# Binding a DUF1844 protein, mutation by mutation

The target is a bacterial protein containing the DUF1844 domain. Its binding site is a mostly helical surface, with nonpolar side chains in the middle and polar ones around them.

Target sequence: MSENIDTANAGSSAQKDHQHDHQNAEQVMAQIDAYSIALSFTMMLGQKAWICLGKVAADPKSGEVKVDLPQAQFSIDCMAAILDKLRGKINDREANEVQTMITNLRLNYVSTVNESEKK

Starting binder, 69 residues: SDQVRAMSTENLEIFIYFRKKFIEGEKAFLAELEEAGDPRDAPTIAQVKSAIAYYERNLAEYQEVLAAR

The predicted pose of the binder on its target:
């Protein structure tokens, strides 16, 4: 019979696979502290705010824009709340840069609300 | 700067990735304000231009510090 024993050997790889990929992911999670995770979420909310303000496309392929002012405001307010918890846990440069981002998002929010009220 | 060199690699990567997205949003905001041509927006336009310049300088610094590691 043929030398196609390779398909029969699939069962012997289970121990090898969990060592390669999942240990690296577990090591990364152990290295990332909660403050960096919270910073990531704050930045994601900032991007959501730009999308909801209509300045970044909701769908990159189509370029479709959908303004959603309640979600923009909610996202920005959540960023500010998370930053309040992060102060003293991240360095001052990081905190000040997040604050600048929030301030500029609020400027855009007010500008967008004002334009919608001119109708 | 010393504070940027003290940032973790993880935080540098977070700021680099999202700062690019924020610059895109700020430039779109600036373009909208300039197209409207309302003289009352002049202080806001100046602030947004300053923020874009600040973000671009900081992005370059973050990228330089990360590349040196």
């Amino acid at each position: 019979m043929s030398e196609n024993i390779d398909t029969a050997n699939a069962g012997s790889s289970a121990q090898k696979d969990h060592q390669h990929d999942h240990q690296n992911a577990e090591q990364v999670m152990a290295q990332i502290d909660a403050y960096s995770i919270a910073l990531s979420f704050t930045m994601m909310l900032g991007q959501k705010a730009w999308i909801c303000l209509g300045k970044v496309a909701a769908d990159p392929k189509s370029g479709e824009v959908k303004v959603d002012l309640p979600q923009a405001q909610f996202s920005i307010d959540c960023m500010a709340a998370i930053l309040d918890k992060l102060r003293g846990k991240i360095n001052d440069r990081e905190a000040n840069e997040v604050q600048t981002m929030i301030t500029n998002l609020r400027l855009n929010y007010v500008s967008t609300v004002n334009e919608s009220e001119k109708k | 700067s010393d504070q940027v060199r003290a940032m973790s690699t993880e935080n540098l990567e977070i700021f680099i990735y999202f700062r690019k997205k924020f610059i895109e949003g700020e430039k779109a905001f600036l373009a909208e304000l300039e197209e409207a041509g309302d003289p009352r927006d002049a202080p806001t336009i100046a602030q947004v231009k300053s923020a874009i310049a600040y973000y671009e300088r900081n992005l370059a610094e973050y990228q330089e510090v990360l590349a040196a590691r």

Binder helix 2 runs across target L39, M43, W50 and M101, helix 3 lies beside target E97 and N104, and the short helix 1 meets target R93. Every structure and binding effect here comes from a prediction model, so each is a plausible guess rather than a measurement.

Each candidate adds mutations to the baseline, the best binder so far, and is compared with it.

## Helix 2 and the N-terminus

Are F18K and E26F together predicted to make this a weaker binder?

Result: Yes, far weaker. In the baseline, binder F18 rests on target M43 and M44, while binder E26 touches target W50 and hydrogen-bonds to N104. The candidate cannot be placed reliably. A charge against methionines could be costly, as could losing the hydrogen bond, but the two effects are not separated.

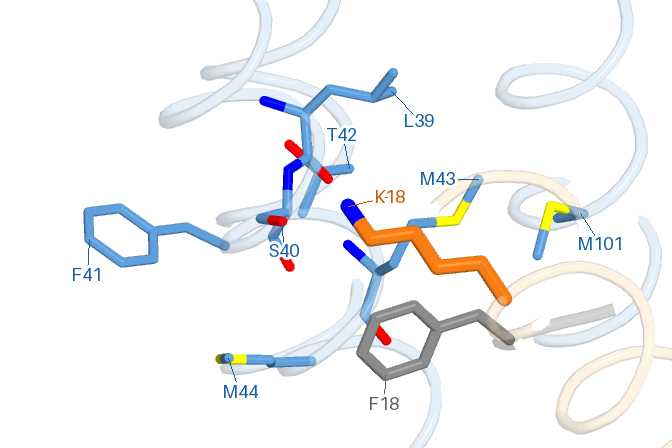
F18K overlaid on the baseline pose near target M43 and M44, with the old side chain gray, the new one orange and target residues blue. In every panel, a dashed line is a polar contact in that particular model; only those that persist from model to model count as bonds in the text.

By the model's estimate, does N11R with F22Q strengthen, weaken or preserve binding?

Result: It roughly preserves it, so the baseline stays. Arginine keeps binder N11's hydrogen bond to target S36 and forms salt bridges with target D33 and E94. Glutamine at 22 hydrogen-bonds to target W50 and still touches M101, but gives up the ring's contacts with target G46 and L105. A gain may be offsetting a loss.

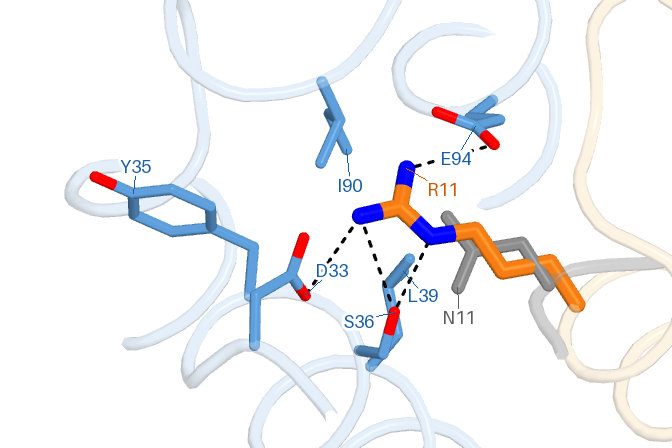
N11R beside target D33, S36 and E94.

Might the Q3E candidate be expected to bind more poorly?

Result: No, predicted binding is similar, and the mutation is not kept. In helix 1, binder Q3 touches target R93 and makes a backbone hydrogen bond with N91. Glutamate replaces these with a salt bridge to target R93, apparently an even trade.

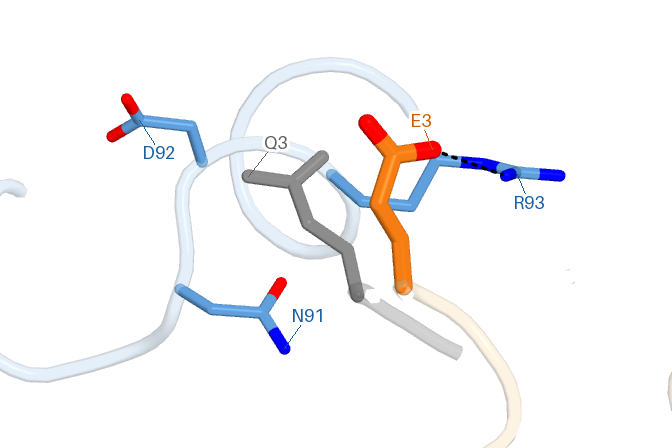
Q3E near target N91, D92 and R93.

How is the computed favourability of binding affected by Q3E with V4P?

Result: It goes down. Proline touches target R93 as valine does, but binder E3 now only grazes that arginine, and binder S1 and N58 lose their hydrogen bonds to it. Since Q3E alone is neutral, V4P is the likely cause, perhaps because proline's rigid backbone disturbs helix 1.

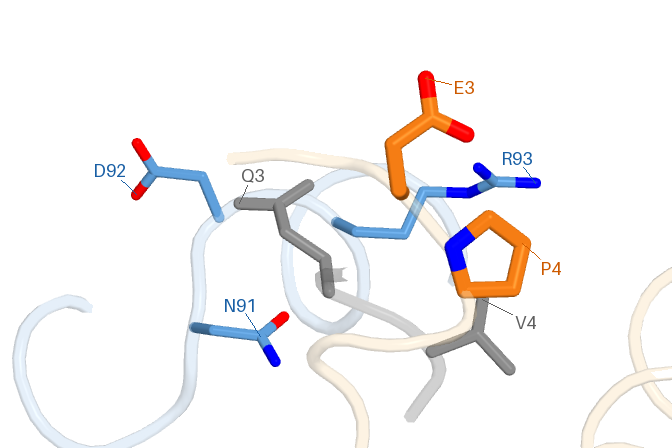
Q3E and V4P near target N91, D92 and R93.

Do F18A and F22M render the modelled binder less effective?

Result: Yes, far less effective, with no dependable model of the complex. Both remove rings from the middle of helix 2, where binder F18 covers target M43 and M44 and binder F22 covers target G46, W50, M101 and L105. The smaller or more flexible replacements may leave this surface poorly filled.

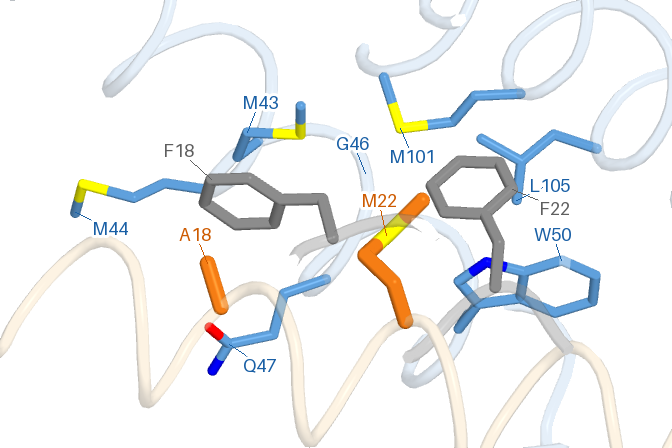
F18A and F22M with target M43, M44, W50 and M101.

Is K21R with F22M a predicted gain, a loss or neutral for binding?

Result: A large loss, again without a trustworthy placement. Binder K21 lies against target Q47, and arginine preserves its charge. F22M is shared with the previous candidate, which makes it a suspect, but it is never tested alone, and glutamine at 22 is tolerated alongside N11R.

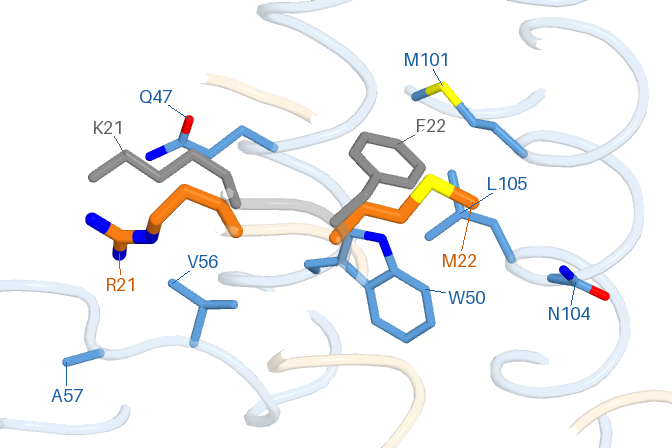
K21R and F22M with target Q47, W50 and M101.

## Helix 3 and the neighbouring face of helix 2

Is the binder predicted to be weaker with F18A and Y55F?

Result: Yes, much weaker, and it binds in a different modelled pose. In helix 3, binder Y55 touches target T100 and M101 and hydrogen-bonds to target N104 and the M101 backbone. Phenylalanine lacks the hydroxyl and ends up against target M43, E94 and E97. Alanine at 18 touches target S40 and M44 but loses M43. Either mutation could drive the move.

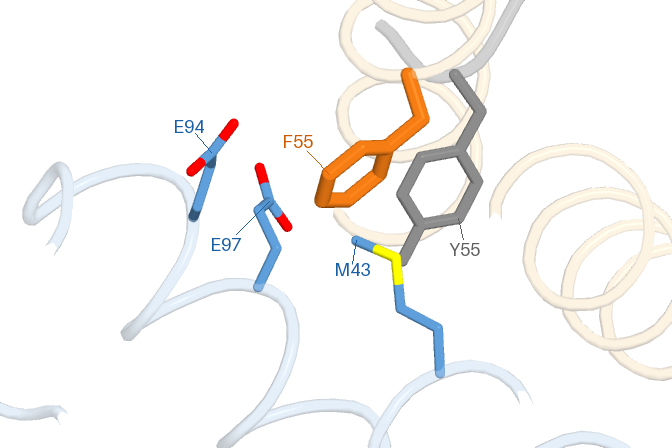
Y55F near target M43, E94 and E97, with the baseline binder superimposed.

What is the best estimate for A51S: stronger, weaker or preserved binding?

Result: Weaker, by this estimate. Binder A51 in helix 3 only brushes target N104. Serine hydrogen-bonds to it, while binder F22 loses contact with target G46. The new bond may not repay the cost of taking the hydroxyl away from water.

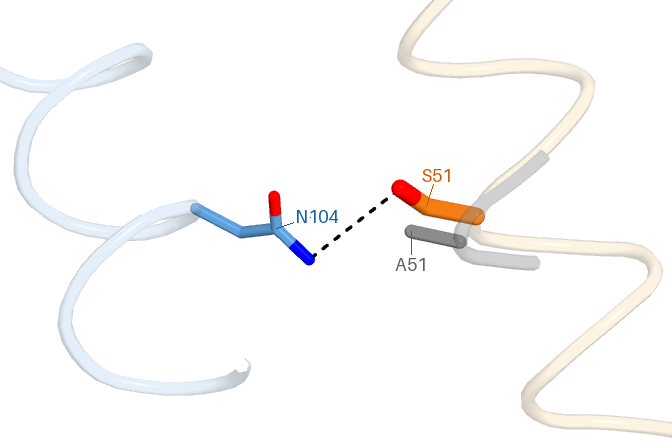
A51S beside target N104.

Would a candidate with Y54F and Y55L be expected to bind more poorly?

Result: Yes, poorer binding is expected. Phenylalanine at 54 keeps tyrosine's contact with target E97 and adds R93 and N96. Leucine at 55 touches target E97 and M101 but cannot make tyrosine's hydrogen bonds. The binder shifts, and its S1 and Q3 lose their hold on the target. Both candidates lacking binder Y55 move, suggesting that it helps set the pose, though neither isolates it.

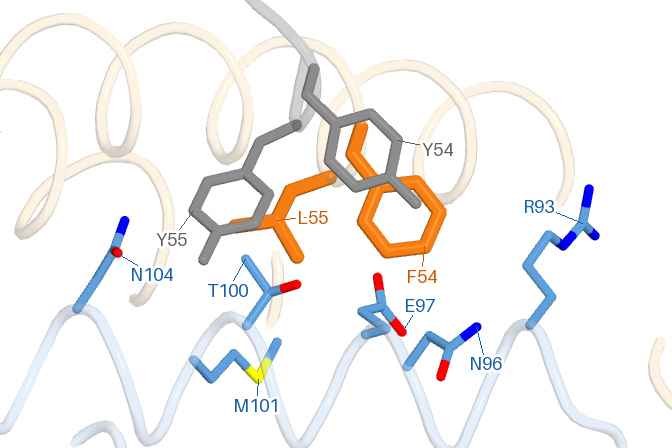
Y54F and Y55L among target R93, E97, M101 and N104.

What does G25Q do to the computed favourability of binding?

Result: It falls sharply. Binder G25 in helix 2 sits just within reach of target W50, K55 and V56. Glutamine hydrogen-bonds to target Q47 instead, as the binder shifts and loses hydrogen bonds at its N-terminus. There is probably too little room here for a long side chain.

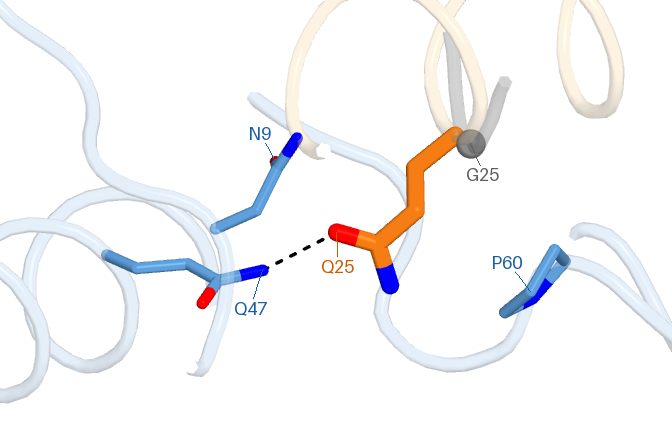
G25Q near target Q47 and P60, with the baseline binder superimposed.

Do F29M and Q47F make the binder less effective in the prediction?

Result: Yes, far less, and its position on the target becomes uncertain. Binder F29, late in helix 2, lies against target K55, L107, N108 and S111, and binder Q47 in helix 3 also touches target L107. Removing one ring and adding another may spoil the fit around that leucine, but the blame cannot be divided.

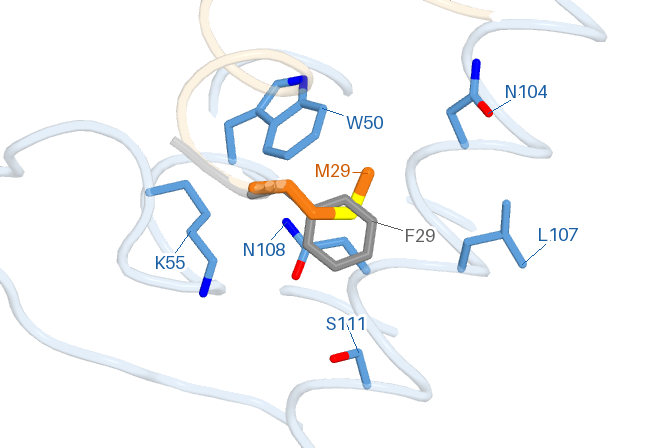
F29M overlaid on the baseline pose near target K55, L107, N108 and S111.

## The ends of helix 2

Should E10Y with I14L be labelled a predicted gain, a loss or neutral?

Result: A gain, and this candidate becomes the baseline. Binder E10 has no lasting contact, whereas tyrosine lies against target I32 and S36. Leucine at 14 keeps isoleucine's contacts with target L39 and S40 and exchanges S36 for M43. The pair plausibly covers more nonpolar surface, though neither mutation is tested alone.

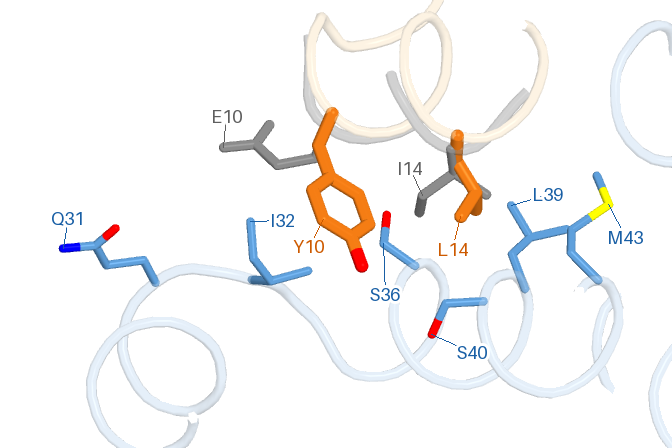
E10Y and I14L with target I32, S36, L39, S40 and M43.

Does F29W make this a weaker binder in the model?

Result: Yes, far weaker. Phenylalanine touches target K55, N108 and S111, but tryptophan finds no stable partner. The binder shifts, losing the contact of its T44 with target L107 and the salt bridge from its D38 to target K118. The larger ring seems not to fit.

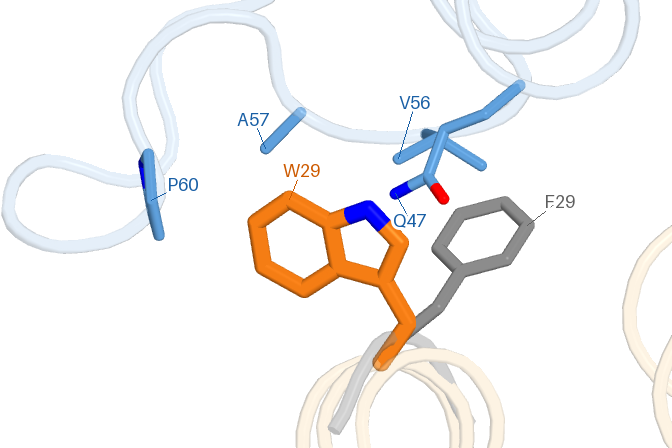
F29W with target Q47, V56 and P60, and the baseline binder superimposed.

Are Y10R and E24Y estimated to strengthen, weaken or preserve binding?

Result: They weaken it, by this estimate. Arginine at 10 keeps the contact with target I32 but loses S36. Tyrosine at 24 settles against target V56, which glutamate only skims, and binder D38 loses its salt bridge to target K118. A ring may suit position 10 better than a charged chain, but E24Y could also be responsible.

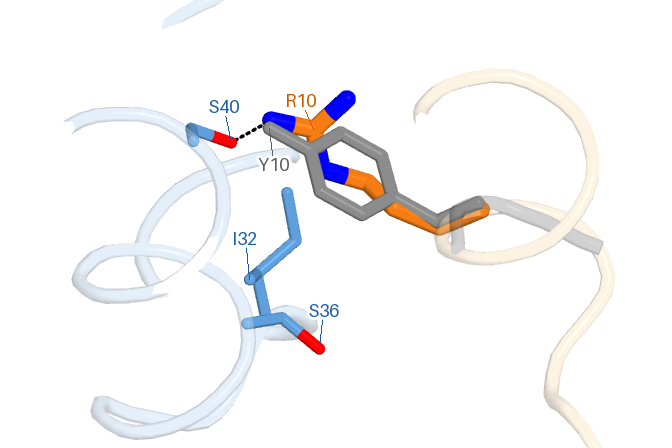
Y10R near target I32, S36 and S40.

Might Q3E with N11R be expected to bind the target more poorly?

Result: No, it should bind better, and both mutations enter the baseline. Binder N11 hydrogen-bonds to target S36 and E94. Arginine keeps the S36 bond, touches target L39 and forms salt bridges with target D33 and E94. Glutamate at 3 retains glutamine's contacts with target N91 and R93, although it sits near the like-charged D92. Q3E is neutral on the starting binder, so arginine's match to the acidic patch is the likelier source of the gain.

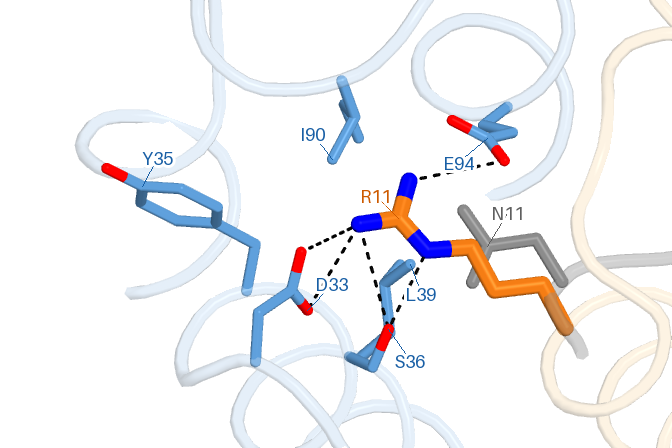
N11R with target D33, S36, L39 and E94.

## Along helix 2

How does the modelled favourability of binding respond to E26H?

Result: It goes down. In this baseline, binder E26 touches only target W50. Histidine keeps that contact and adds target N104, so the contacts do not explain the decline.

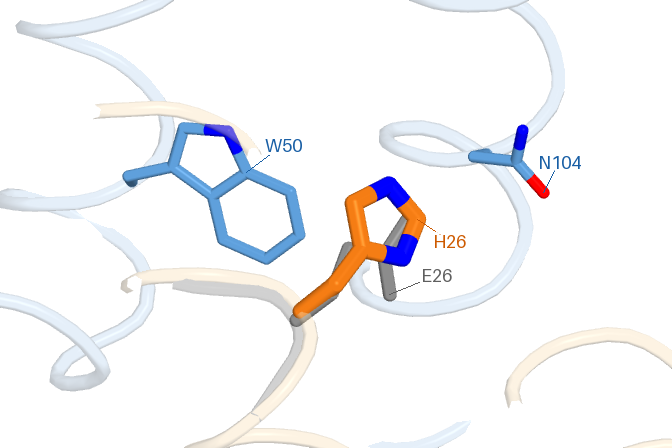
E26H beside target W50 and N104.

Are E13L and K21S predicted to leave the binder less effective?

Result: No, about equally effective, and neither is kept. Position 13 has no persistent target contact as glutamate or leucine, and serine at 21 touches target Q47 as lysine does. Binder Y55 loses its hydrogen bond to target N104 while gaining contact with M101, so that bond alone does not appear essential.

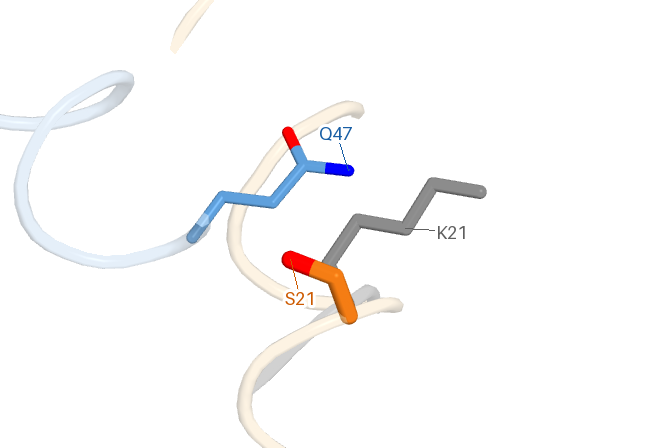
K21S beside target Q47.

Does E13R with E26Q count as a predicted gain, a loss or neutral?

Result: Neutral, so the baseline is unchanged. Arginine at 13 also finds no lasting partner. Glutamine at 26 keeps the contact with target W50 and adds a hydrogen bond to N104, with no evident net benefit. Its similarity in shape to glutamate may be why it is tolerated.

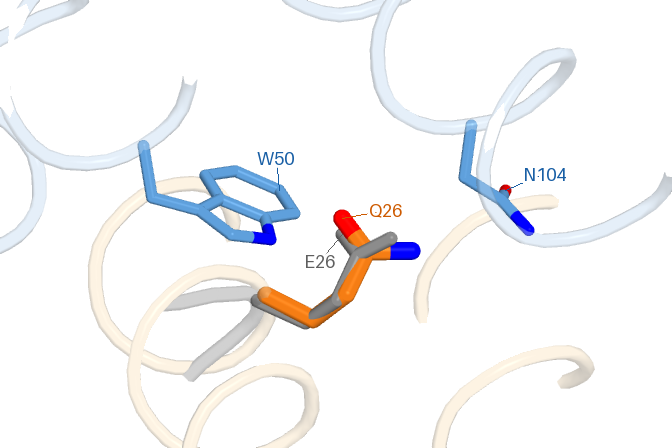
E26Q beside target W50 and N104.

Is R19H predicted to make this binder a weaker one?

Result: No, a stronger one, and the mutation is kept. Binder R19 forms a salt bridge with target E97. Histidine hydrogen-bonds to that glutamate and also rests against target M101, which binder Y55 now touches too. A compact polar ring may suit this border between charged and nonpolar surface better than a long charged chain.

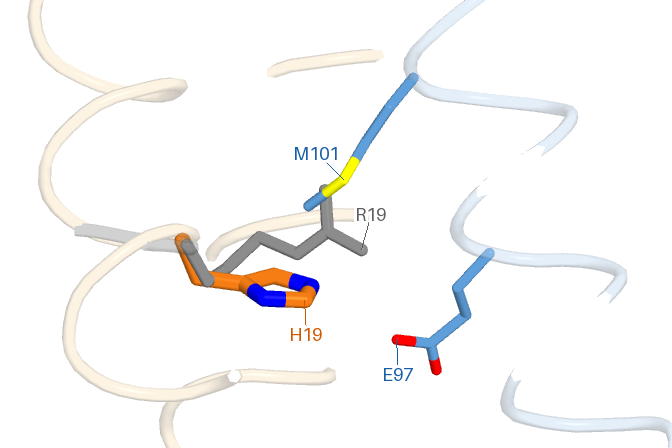
R19H with target E97 and M101.

## The whole interface

The best design carries Q3E, E10Y, N11R, I14L and R19H. It is predicted to bind far better than the starting binder, with a confidently modelled interface.

Final sequence: SDEVRAMSTYRLELFIYFHKKFIEGEKAFLAELEEAGDPRDAPTIAQVKSAIAYYERNLAEYQEVLAAR

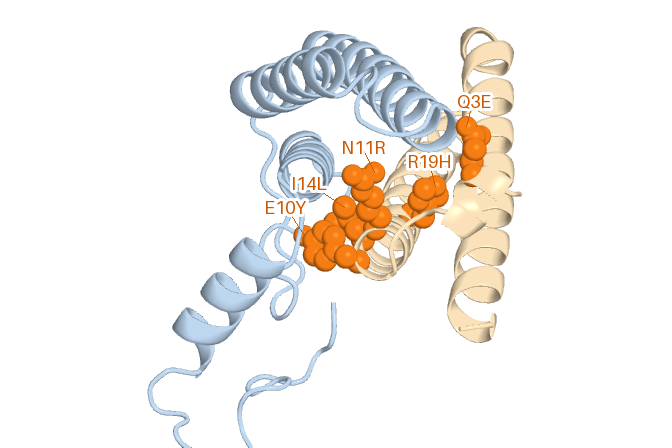
The final complex, with the target pale blue, the binder pale orange and side chains that differ from the start as orange spheres.

The predictions favor a nonpolar strip along binder helix 2: Y10 on target I32, L14 and F15 on target L39 and M43, F18 on target M43 and M44, and F22 on target W50 and M101. Most of this evidence comes from paired mutations, so individual contributions remain uncertain. Size appears critical further along, where glycine at binder 25 and phenylalanine at 29 far outperform glutamine and tryptophan, respectively.

At the target's acidic residues, the predictions favor arginine at binder 11, reaching target D33 and E94, and histidine at 19, spanning target E97 and M101. In helix 3, they support keeping Y55 beside target M101 and N104. Binder positions 3, 13 and 21 look more forgiving.

They argue against removing the ring at binder 18, and against proline at 4, histidine at 26, serine at 51 and probably methionine at 22. An added hydrogen bond does not by itself improve predicted binding, and every candidate that moves the binder from its pose fares worse.